# Design review: a nanobody against an NTF2-family protein from Cyclobacteriaceae

The target is a nuclear transport factor 2 (NTF2) family protein from Cyclobacteriaceae, and the chain shown may be one domain of it. The binder is a nanobody, numbered sequentially along the chain rather than by an antibody scheme. All structures and binding outcomes below are computed estimates, and only experiments could confirm them.

Target sequence: MNQTQKQIASDFSLGNFAEVFEYMADNIRWEIIGEQTLEGKEMVKTHCQNIATYFQSVSTDFKIHQTIEENGKVAIIGLGEFIREGKTVSKISACDVYQFDSENKISSISSYCIEVFKTKNP

Starting binder sequence: QVQLQESGGGLVQAGGSLRLSCAASGNISDHIAMGWYRQAPGKEREFVAGIVLTGTKYADSVKGRFTISRDNAKNTVYLQMNSLKPEDTAVYYCAALDLLRRAFYWGQGTQVTVSS

Predicted structure:
Amino acid sequence: MNQTQKQIASDFSLGNFAEVFEYMADNIRWEIIGEQTLEGKEMVKTHCQNIATYFQSVSTDFKIHQTIEENGKVAIIGLGEFIREGKTVSKISACDVYQFDSENKISSISSYCIEVFKTKNP
Amino acid sequence: QVQLQESGGGLVQAGGSLRLSCAASGNISDHIAMGWYRQAPGKEREFVAGIVLTGTKYADSVKGRFTISRDNAKNTVYLQMNSLKPEDTAVYYCAALDLLRRAFYWGQGTQVTVSS
Repeated sequence: MNQTQKQIASDFSLGNFAEVFEYMADNIRWEIIGEQTLEGKEMVKTHCQNIATYFQSVSTDFKIHQTIEENGKVAIIGLGEFIREGKTVSKISACDVYQFDSENKISSISSYCIEVFKTKNP
Repeated sequence: QVQLQESGGGLVQAGGSLRLSCAASGNISDHIAMGWYRQAPGKEREFVAGIVLTGTKYADSVKGRFTISRDNAKNTVYLQMNSLKPEDTAVYYCAALDLLRRAFYWGQGTQVTVSS
């Protein structure tokens, strides 16, 4: 039942959203820096469910390279790859920063995503 | 940022056909998935069809009647809707998902009305 902050954060960053929904604060905020901000548990949950619609057959790969935790904060650092016909066509270097509240629920997520490789349309 | 513009909605009699188009612009890349959702009055927005590298997906209620396709050169997706039923009446929204950034974008919607 009670998961570690590190495991909760890792599950979210890996796209295992169902494992995380019960650990979201009602007033959770997810800021995808430079793209969009989502406010509230229902909005974040709906967004995650929309993402999951596409993930089942997607050729992507996200690998966590480093995890840093300190006093209710977790940073997940990794590399995501989009793969097409056996070849990587884009890479995103990502850092997801999580703040947990006193009830062990995520109160905020800040996602920093930098595209580090992209092929042009073939 | 991705911008989406739908077109092709309208009024059609049951049994008829309609083709929706959605042009995408902005920062488009190969990891952008595209699809269609719909929202009938008083109901939650629901998934209709999506297109991703490994193929297409359809809601059970539209399988065999609707076909999604994509023209990558024009960054445009199409929804061919055949054998339309009154229960297909809804506002249809184009959607785009940046799979790596997990950012999800919506169009403004286009009305489809199917009369009996």

The site combines helical residues such as the target's His47, Asn50, Ile51 and Tyr54 with strand residues such as Trp30, Glu35, Phe82, Arg84, Ser90, Ile92 and Asp96. Loop residues from Thr119 to Pro122 lie at one edge. The surface is therefore mixed: greasy and aromatic patches sit beside acidic and basic groups.

In the starting model, the binder's third loop (CDR3) supplied most of the contacts. Its Leu97, Leu99 and Leu100 met nonpolar target surface, Arg101 paired with the target's Glu35, and Arg102 paired with Asp96. In the first loop (CDR1), Asp30 formed a salt bridge with Arg84 and His31 hydrogen-bonded to Ser90. The second loop (CDR2) added Val52, Leu53 and Lys57. Each trial below was compared with the current lead, meaning the best design up to that point.

## 1. Serine 29 to aspartate

The substitution was serine 29 to aspartate, in CDR1. It was predicted to be neutral, so the starting design remained the current lead.

Ser29 had been only marginally near the target's Lys118. Asp29 formed a salt bridge with that lysine but also brought its negative charge close to Glu115. The attraction and the repulsion may have roughly offset each other.

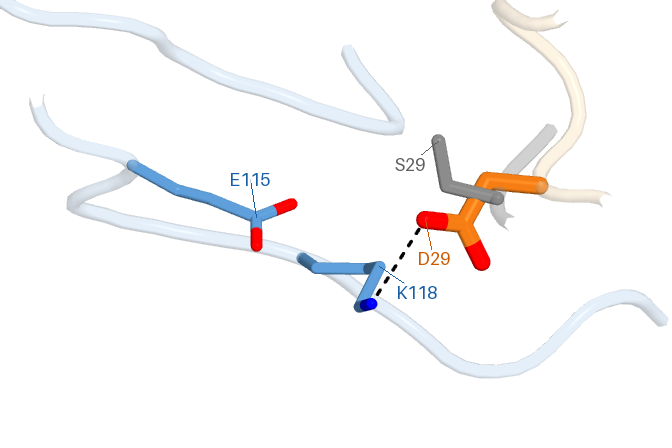
Serine 29 to aspartate, with the old side chain in gray, the new one in orange, and the target's Glu115 and Lys118 in blue. These views use one predicted model apiece and draw its polar contacts as dashes; the text follows the consensus of the predictions, so the two can differ.

## 2. Serine 29 to aspartate with histidine 31 to tyrosine

This trial paired serine 29 to aspartate with histidine 31 to tyrosine, both in CDR1. The pair was predicted to be harmless but no improvement, and the starting design stayed in the lead.

Asp29 again formed its salt bridge with the target's Lys118. His31 had rested against Phe82 and hydrogen-bonded to Ser90. Tyr31 kept the Phe82 contact and reached Lys118, but the hydrogen bond was gone. One plausible reading is that added aromatic surface made up for a lost polar contact.

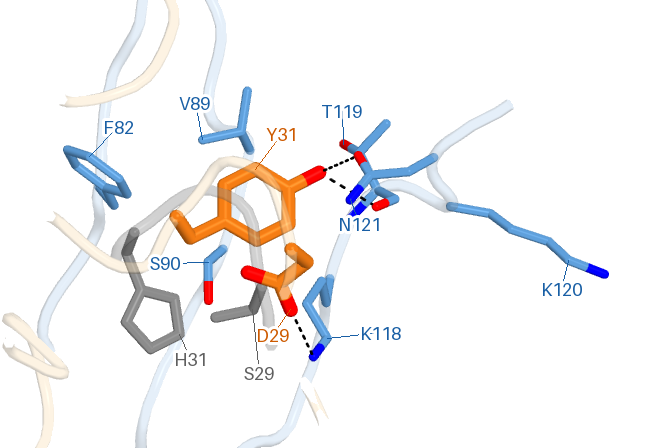
Histidine 31 to tyrosine and serine 29 to aspartate, shown with target residues including Phe82, Ser90 and Lys118.

## 3. Serine 29 to aspartate with glycine 55 to arginine

Here serine 29 to aspartate was joined by glycine 55 to arginine, in CDR2. The modelled interface improved, and the double variant became the current lead.

Asp29 behaved much as before, pairing with the target's Lys118 while sitting near Glu115. Gly55 had made no steady contact with the target, whereas Arg55 lay against Ser57. Two contacts disappeared elsewhere: Leu99 with Phe82, and Phe104 with Tyr54. Since the aspartate alone had been neutral, the gain probably depended on the arginine, whose long side chain could reach surface that glycine could not.

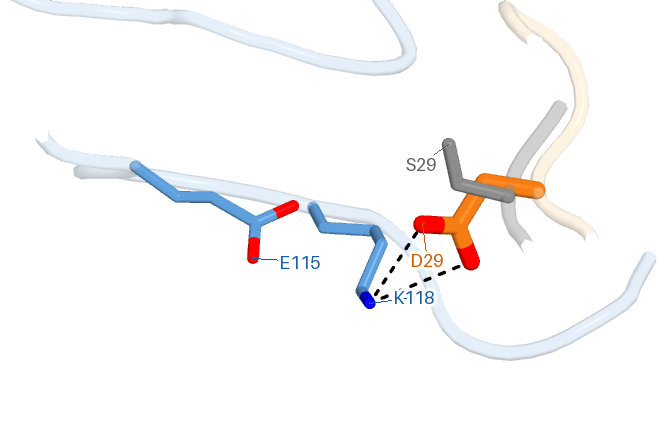
Serine 29 to aspartate, shown with the target's Glu115 and Lys118.

## 4. Leucine 100 to isoleucine with arginine 101 to leucine

Two neighbours in CDR3 changed together: leucine 100 to isoleucine and arginine 101 to leucine. The result was a poorer predicted binder, and the current lead was kept.

Leu100 had touched the target's Phe82, Ser90 and Ile92, but Ile100 kept only Ile92. Leu101 still lay against Glu35 and Cys113 but, being uncharged, could not maintain the arginine's salt bridge with Glu35. His31 also lost its hydrogen bond to Ser90. The missing charge pair is a likely contributor, though the trial cannot separate the two substitutions.

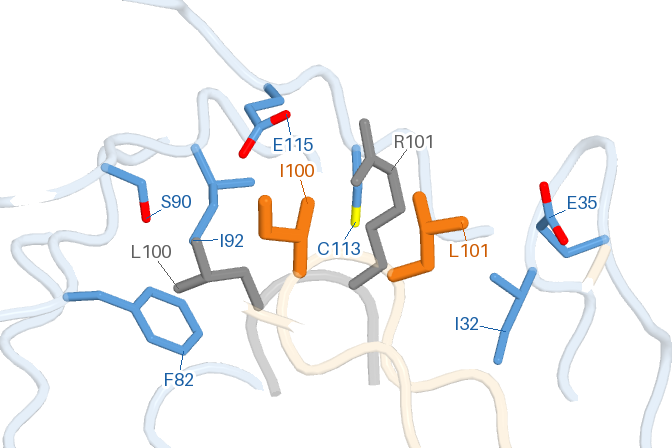
Leucine 100 to isoleucine and arginine 101 to leucine, shown with target residues including Glu35, Phe82, Ser90 and Ile92.

## 5. Aspartate 30 to asparagine with phenylalanine 104 to tyrosine

Aspartate 30 to asparagine, in CDR1, was tested with phenylalanine 104 to tyrosine, in CDR3. This pair came out behind in the prediction and was not carried forward.

Asp30 had touched the target's Phe82 and paired with Arg84. Asn30, which has no charge, lost the salt bridge and made only marginal contact with Phe82 and Asn121. Tyr104 kept the backbone hydrogen bond to Gln36 and the contacts with His47 and Asn50, and added Tyr54. The lost charge pair at position 30 may explain the drop, but a cost from the tyrosine cannot be excluded.

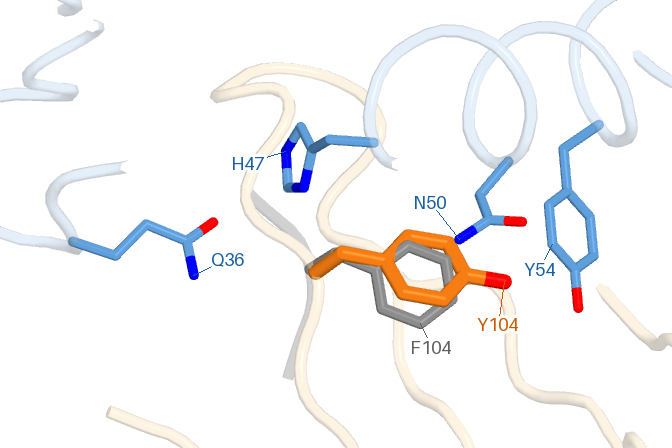
Phenylalanine 104 to tyrosine, shown with the target's Gln36, His47, Asn50 and Tyr54.

## 6. Leucine 97 to phenylalanine with leucine 99 to arginine

In CDR3, leucine 97 to phenylalanine was combined with leucine 99 to arginine. The pair was predicted to be strongly deleterious, and the lead did not change.

Phe97 touched the same target residues as Leu97 had, Ile51 and Tyr54. Position 99 changed far more. Leu99 had rested against Phe55 and Val58, while the side chain of Arg99 hydrogen-bonded to Gln56 and to the backbone of Phe55 and Val58. Placing a charged group where a greasy one had been is a plausible cost that the new hydrogen bonds did not repay. Even so, the larger Phe97 may have shared in the loss.

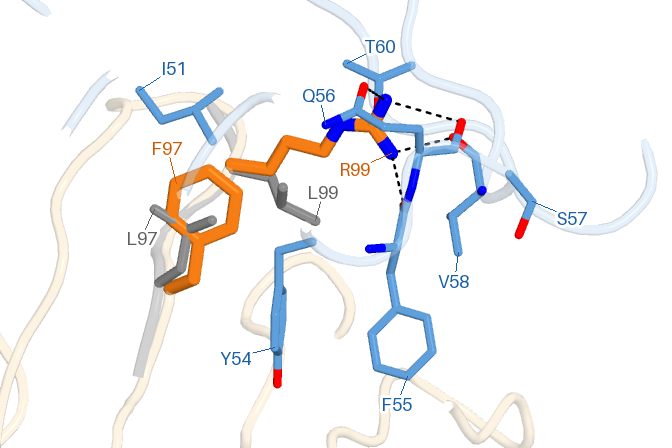
Leucine 99 to arginine and leucine 97 to phenylalanine, shown with target residues including Ile51, Tyr54, Phe55, Gln56 and Val58.

## 7. Glycine 35 to tyrosine

Glycine 35, at the end of CDR1, was replaced by tyrosine. The modelled interface deteriorated sharply, and the substitution was dropped.

Gly35 had come only marginally near the target's Tyr54, and Tyr35 lay firmly against it. That contact came with losses around it: Tyr37 left Asn50, Phe47 left Thr53, and Lys57 lost its hydrogen bond to Gln56. A large side chain in place of glycine probably crowded its neighbours.

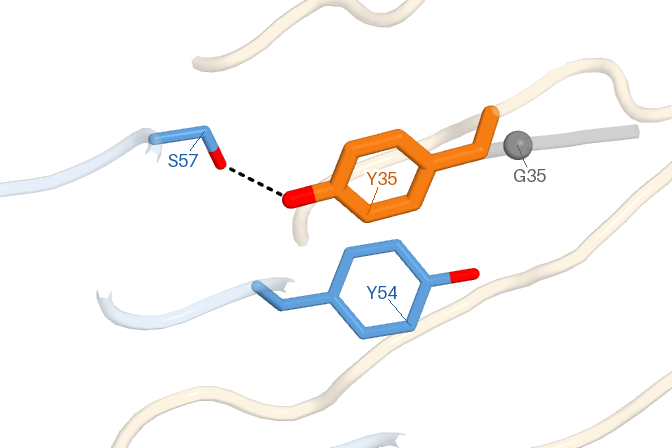
Glycine 35 to tyrosine, shown with the target's Tyr54 and Ser57.

## 8. Alanine 33 to threonine with leucine 53 to valine

This trial joined alanine 33 to threonine, in CDR1, with leucine 53 to valine, in CDR2. The combination was predicted to be harmful, leaving the current lead in place.

The direct contacts hardly moved. Thr33 still met the target's Tyr54, as Ala33 had, and Val53 still met Phe82 and Arg84, as Leu53 had. The one listed loss was between the binder's Phe47 and Thr53. These contacts do not explain the result, nor do they show which substitution was responsible.

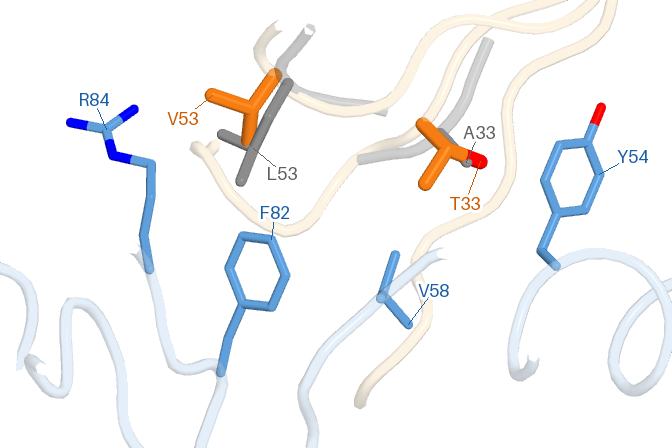
Leucine 53 to valine and alanine 33 to threonine, shown with the target's Tyr54, Val58, Phe82 and Arg84.

## 9. Arginine 102 to asparagine

Arginine 102, in CDR3, became asparagine. It made a poorer predicted binder than the current lead, which was retained.

Arg102 had touched the target's Trp30 and Ile51, formed a salt bridge with Asp96, and hydrogen-bonded to His47 through its own backbone. Asn102 preserved everything except the salt bridge. Because asparagine is neutral, the loss of that charge pair is the simplest inferred reason.

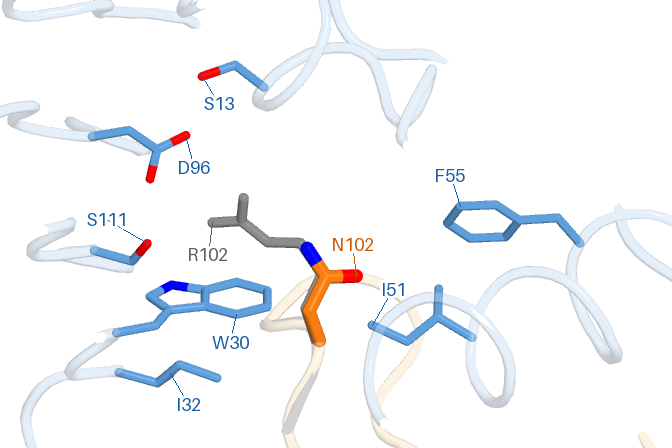
Arginine 102 to asparagine, shown with target residues including Trp30, Ile51 and Asp96.

## 10. Leucine 100 to alanine

Leucine 100, in CDR3, was shortened to alanine. The substitution was predicted to be deleterious, so the lead stood.

Leu100 had covered the target's Phe82, Ser90 and Ile92. Ala100 still reached Phe82 and Ile92 but not Ser90. Leu99 gained contacts with Tyr54 and Phe82, while His31 lost its hydrogen bond to Ser90 and both Asp29 and Asp30 lost packing contacts. The smaller side chain likely left part of this nonpolar surface poorly filled.

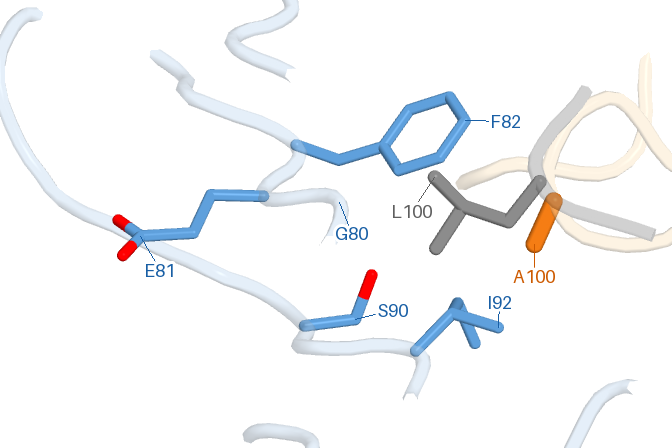
Leucine 100 to alanine, shown with target residues including Phe82, Ser90 and Ile92.

## 11. Methionine 34 to valine with alanine 103 to glutamine

Methionine 34 to valine, in CDR1, was tried alongside alanine 103 to glutamine, in CDR3. Together they fell far behind in the prediction, and neither was adopted.

Position 34 was only marginally near the target's Tyr54 before and after. Ala103 had made a small contact with Glu35. Gln103 kept it and added contact with Gln36, including hydrogen bonds to that residue's side chain and backbone. Meanwhile, the neighbouring Arg101 lost both its contact and its salt bridge with Glu35. The bulkier glutamine may have displaced that arginine, though the valine's share is unknown.

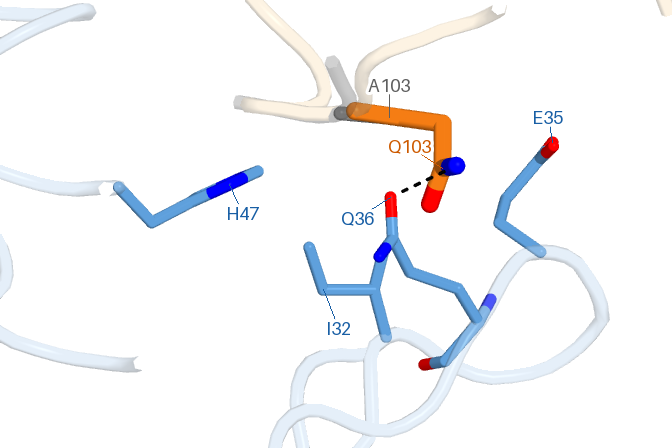
Alanine 103 to glutamine, shown with the target's Ile32, Glu35, Gln36 and His47.

## 12. Leucine 100 to valine

Leucine 100 was next replaced by valine. This too was predicted to be harmful, and the current lead kept its leucine.

Of the leucine's three target contacts, Val100 held on to Ile92 and lost Phe82 and Ser90. His31 again lost its hydrogen bond to Ser90. Valine is nonpolar but shorter than leucine, so reduced reach is a reasonable inference.

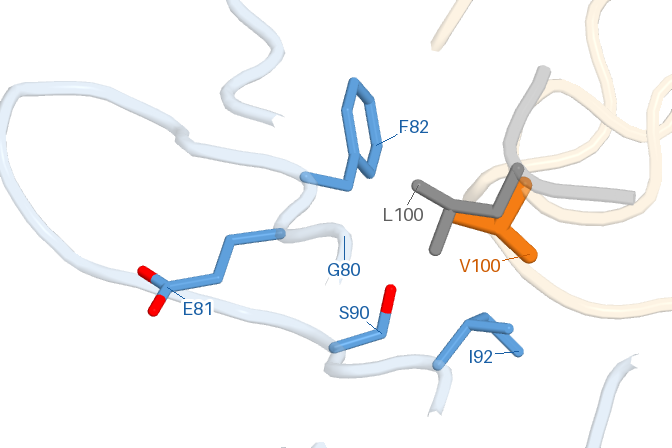
Leucine 100 to valine, shown with target residues including Phe82, Ser90 and Ile92.

## 13. Arginine 101 to proline with alanine 103 to glutamate

Two CDR3 substitutions were made together: arginine 101 to proline and alanine 103 to glutamate. The pair was predicted to be much poorer, and the lead was unchanged.

In the lead, Arg101 paired with the target's Glu35 and touched Cys113, while Ala103 also touched Glu35. The model did not settle on a reliable placement for the variant, so its new contacts cannot be described. Removing a positive charge and adding a negative one near an acidic target residue is an unfavorable exchange, which may have contributed.

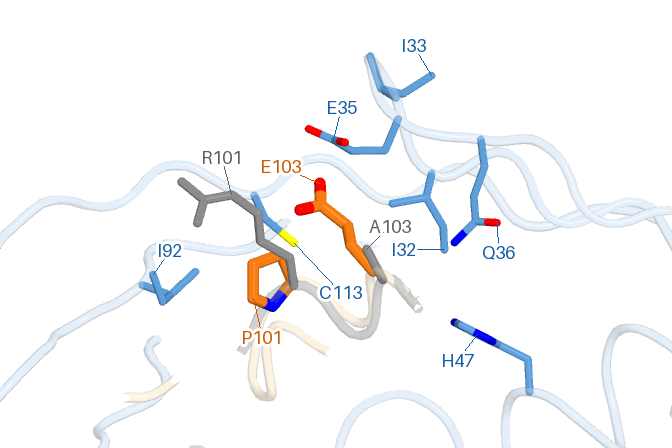
Arginine 101 to proline and alanine 103 to glutamate, shown with target residues including Glu35, Gln36, Ile92 and Cys113.

## 14. Arginine 102 to lysine

Arginine 102 was changed to lysine, which preserves the positive charge. It nonetheless came out behind in the prediction, and arginine was retained.

Lys102 kept the contacts with the target's Trp30 and Ile51 and the backbone hydrogen bond to His47. Its side chain gained a hydrogen bond to the backbone of Ser13, but the salt bridge with Asp96 was absent. It seems that positive charge alone was not enough here without that pairing.

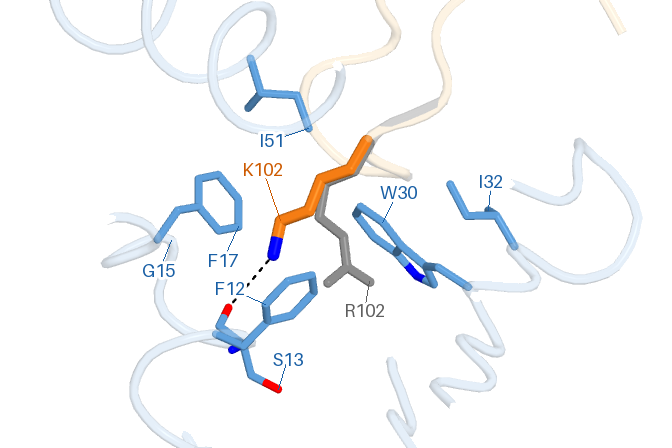
Arginine 102 to lysine, shown with target residues including Ser13, Trp30 and Ile51.

## 15. Leucine 100 to serine with arginine 102 to tyrosine

This trial combined leucine 100 to serine with arginine 102 to tyrosine, both in CDR3. The modelled interface deteriorated greatly, and the pair was set aside.

The lead used Leu100 against the target's Phe82, Ser90 and Ile92, and Arg102 against Trp30, Ile51 and Asp96. No dependable placement emerged for the variant, so the fate of those contacts is unclear. Serine is small and polar, and tyrosine lacks arginine's positive charge, so both substitutions could plausibly have hurt.

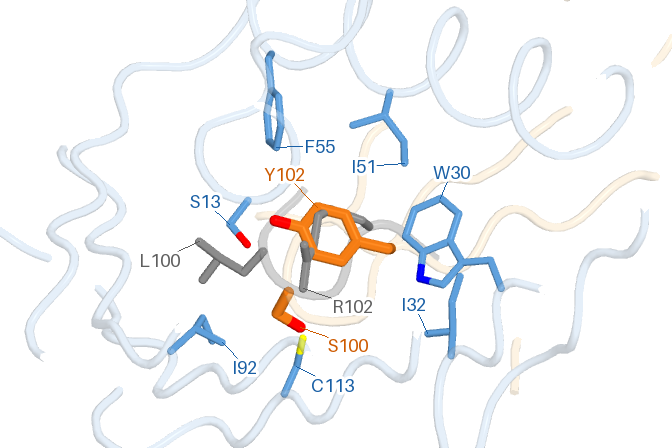
Arginine 102 to tyrosine and leucine 100 to serine, shown with target residues including Trp30, Ile51 and Ile92.

## 16. Aspartate 30 to tyrosine with leucine 97 to isoleucine

Aspartate 30 to tyrosine, in CDR1, was paired with leucine 97 to isoleucine, in CDR3. The pair was predicted to be beneficial and was carried forward in a new current lead.

Asp30 had touched the target's Phe82 and formed a salt bridge with Arg84. Tyr30 gave up that charge pair but spread across Phe82, Arg84, Val89 and the loop from Thr119 to Pro122, with a side-chain hydrogen bond to the backbone of Lys120. Ile97 kept Tyr54 but lost Ile51. Nearby, Ile28 and Asn72 gained hydrogen bonds to Asn121. The broad aromatic surface of Tyr30 is a likely source of the gain, although the isoleucine was not tested separately.

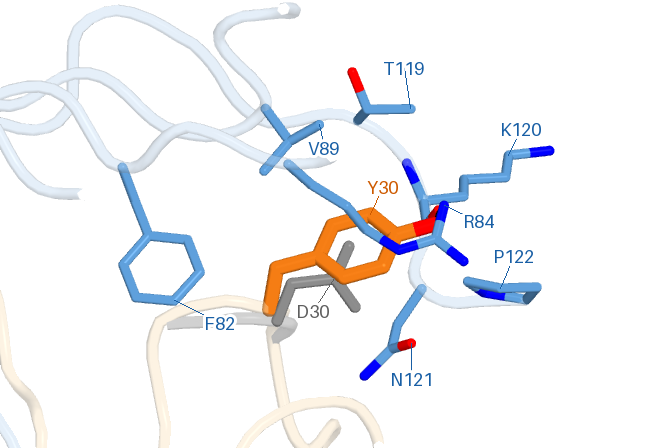
Aspartate 30 to tyrosine, shown with target residues including Phe82, Arg84, Val89, Lys120 and Asn121.

## 17. Leucine 99 to valine with arginine 102 to histidine

In CDR3, leucine 99 to valine was combined with arginine 102 to histidine. The prediction was strongly unfavorable, and the current lead remained.

Leu99 had touched the target's Tyr54, Phe55 and Val58, whereas Val99 touched only Phe82. His102 lay against Phe17, Trp30, Ile51 and Phe55 and kept the backbone hydrogen bond to His47, but the salt bridge with Asp96 was lost. The missing charge pair and the smaller residue at 99 may both have mattered, and the trial does not divide the blame.

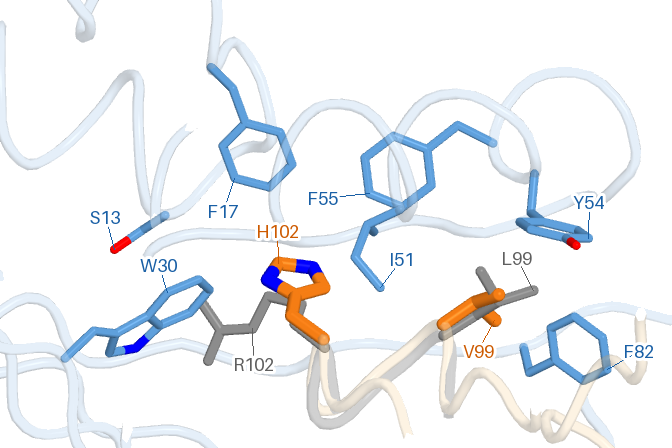
Arginine 102 to histidine and leucine 99 to valine, shown with target residues including Trp30, Ile51, Tyr54, Phe55 and Phe82.

## 18. Histidine 31 to valine with arginine 55 to threonine

Histidine 31 to valine, in CDR1, was tested with arginine 55 to threonine, in CDR2. The result was a poorer predicted binder, and both original residues stayed in the lead.

His31 had touched the target's Phe82 and Ser90 and hydrogen-bonded to Ser90, while Val31 made no steady contact. The side chain of Arg55 had hydrogen-bonded to the backbone of Ser57, which Thr55 only marginally approached. Tyr30 also shifted, losing Phe82 and gaining Glu115 and Lys118. Valine cannot replace histidine's side-chain hydrogen bond, which may account for part of the decline.

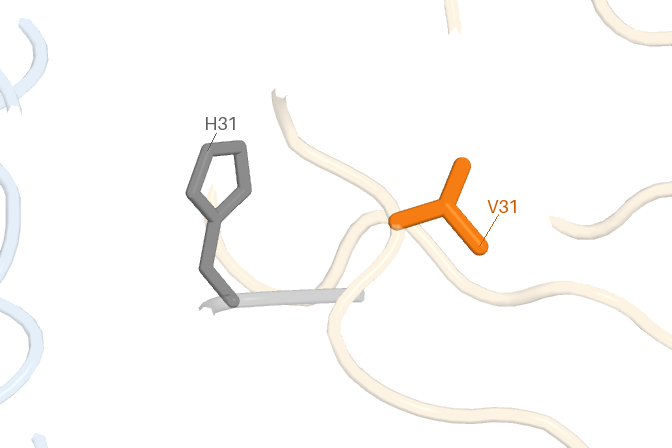
Histidine 31 to valine, with the old binder laid onto the new pose and no target residue close enough to be drawn.

## 19. Phenylalanine 104 to isoleucine

Phenylalanine 104, late in CDR3, was replaced by isoleucine. This single substitution came out far ahead in the prediction and became part of the lead.

Phe104 had rested against the target's Asn50, with a backbone hydrogen bond to Gln36. Ile104 kept that hydrogen bond and lay against His47 and Ile51 instead. Around it, Val52 gained Tyr54, Ile97 regained Ile51, and the side chain of Lys57 hydrogen-bonded to the backbone of Thr53. Tyr37 and Asn72 each lost a hydrogen bond. A plausible reason is that the smaller, nonaromatic side chain allowed a closer nonpolar fit.

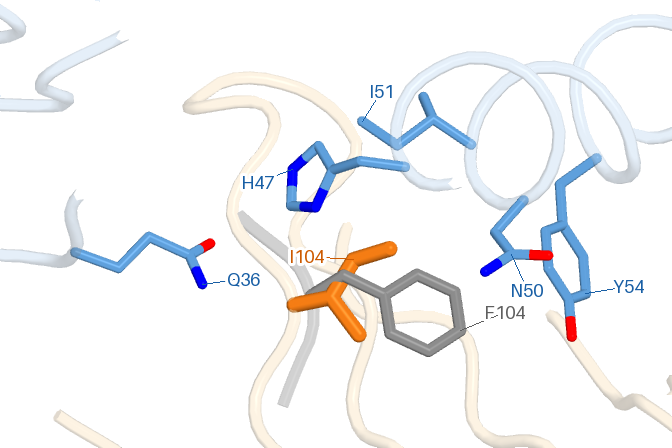
Phenylalanine 104 to isoleucine, shown with the target's Gln36, His47, Asn50, Ile51 and Tyr54.

## The final design

The last lead was the best design overall, predicted to be far better than the start. It carried five substitutions: serine 29 to aspartate, aspartate 30 to tyrosine, glycine 55 to arginine, leucine 97 to isoleucine and phenylalanine 104 to isoleucine.

Final binder sequence: QVQLQESGGGLVQAGGSLRLSCAASGNIDYHIAMGWYRQAPGKEREFVAGIVLTRTKYADSVKGRFTISRDNAKNTVYLQMNSLKPEDTAVYYCAAIDLLRRAIYWGQGTQVTVSS

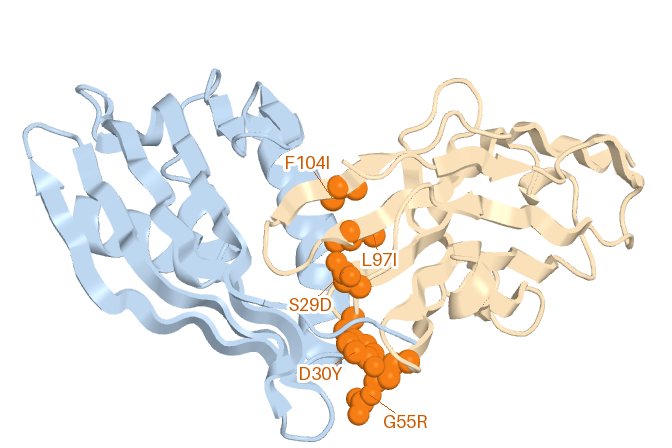
The whole final complex, with the target in pale blue, the binder in pale orange, and the side chains that differ from the start as orange spheres.

## What this target wants from a binder

The predictions favor a CDR3 that combines nonpolar contact with well-placed positive charge. At position 100, leucine suits the surface formed by the target's Phe82, Ser90 and Ile92: alanine and valine were each predicted to be worse on their own. At position 102, arginine is favored for its salt bridge with Asp96. Asparagine and lysine each fell behind when tested alone, so neither similar polarity nor charge by itself was sufficient.

Position 104 favors isoleucine over phenylalanine, the clearest single gain. Tyrosine there was tested only alongside a change at position 30. Arginine 101 is worth keeping for its pairing with Glu35, though it was never replaced alone. Position 99 appears to call for leucine, since arginine and valine both appeared in much poorer pairs, but those pairs leave some doubt.

In CDR1, a tyrosine at position 30 can cover Phe82, Arg84 and the loop near Asn121. Its benefit came together with isoleucine 97, so the credit remains shared. Histidine 31 offers a useful hydrogen bond to Ser90, although tyrosine was tolerated in one pair. Aspartate 29 can pair with Lys118 but was neutral alone. In CDR2, arginine 55 reaches Ser57 and probably helps.

The predictions advise against a bulky residue at position 35, where tyrosine was strongly unfavorable. They also urge caution with larger or acidic residues at position 103, beside Arg101 and Glu35, although both were tested only in pairs. More contacts did not always mean a better predicted binder: a new contact helped little when it came at the expense of an established charge pair or a good nonpolar fit.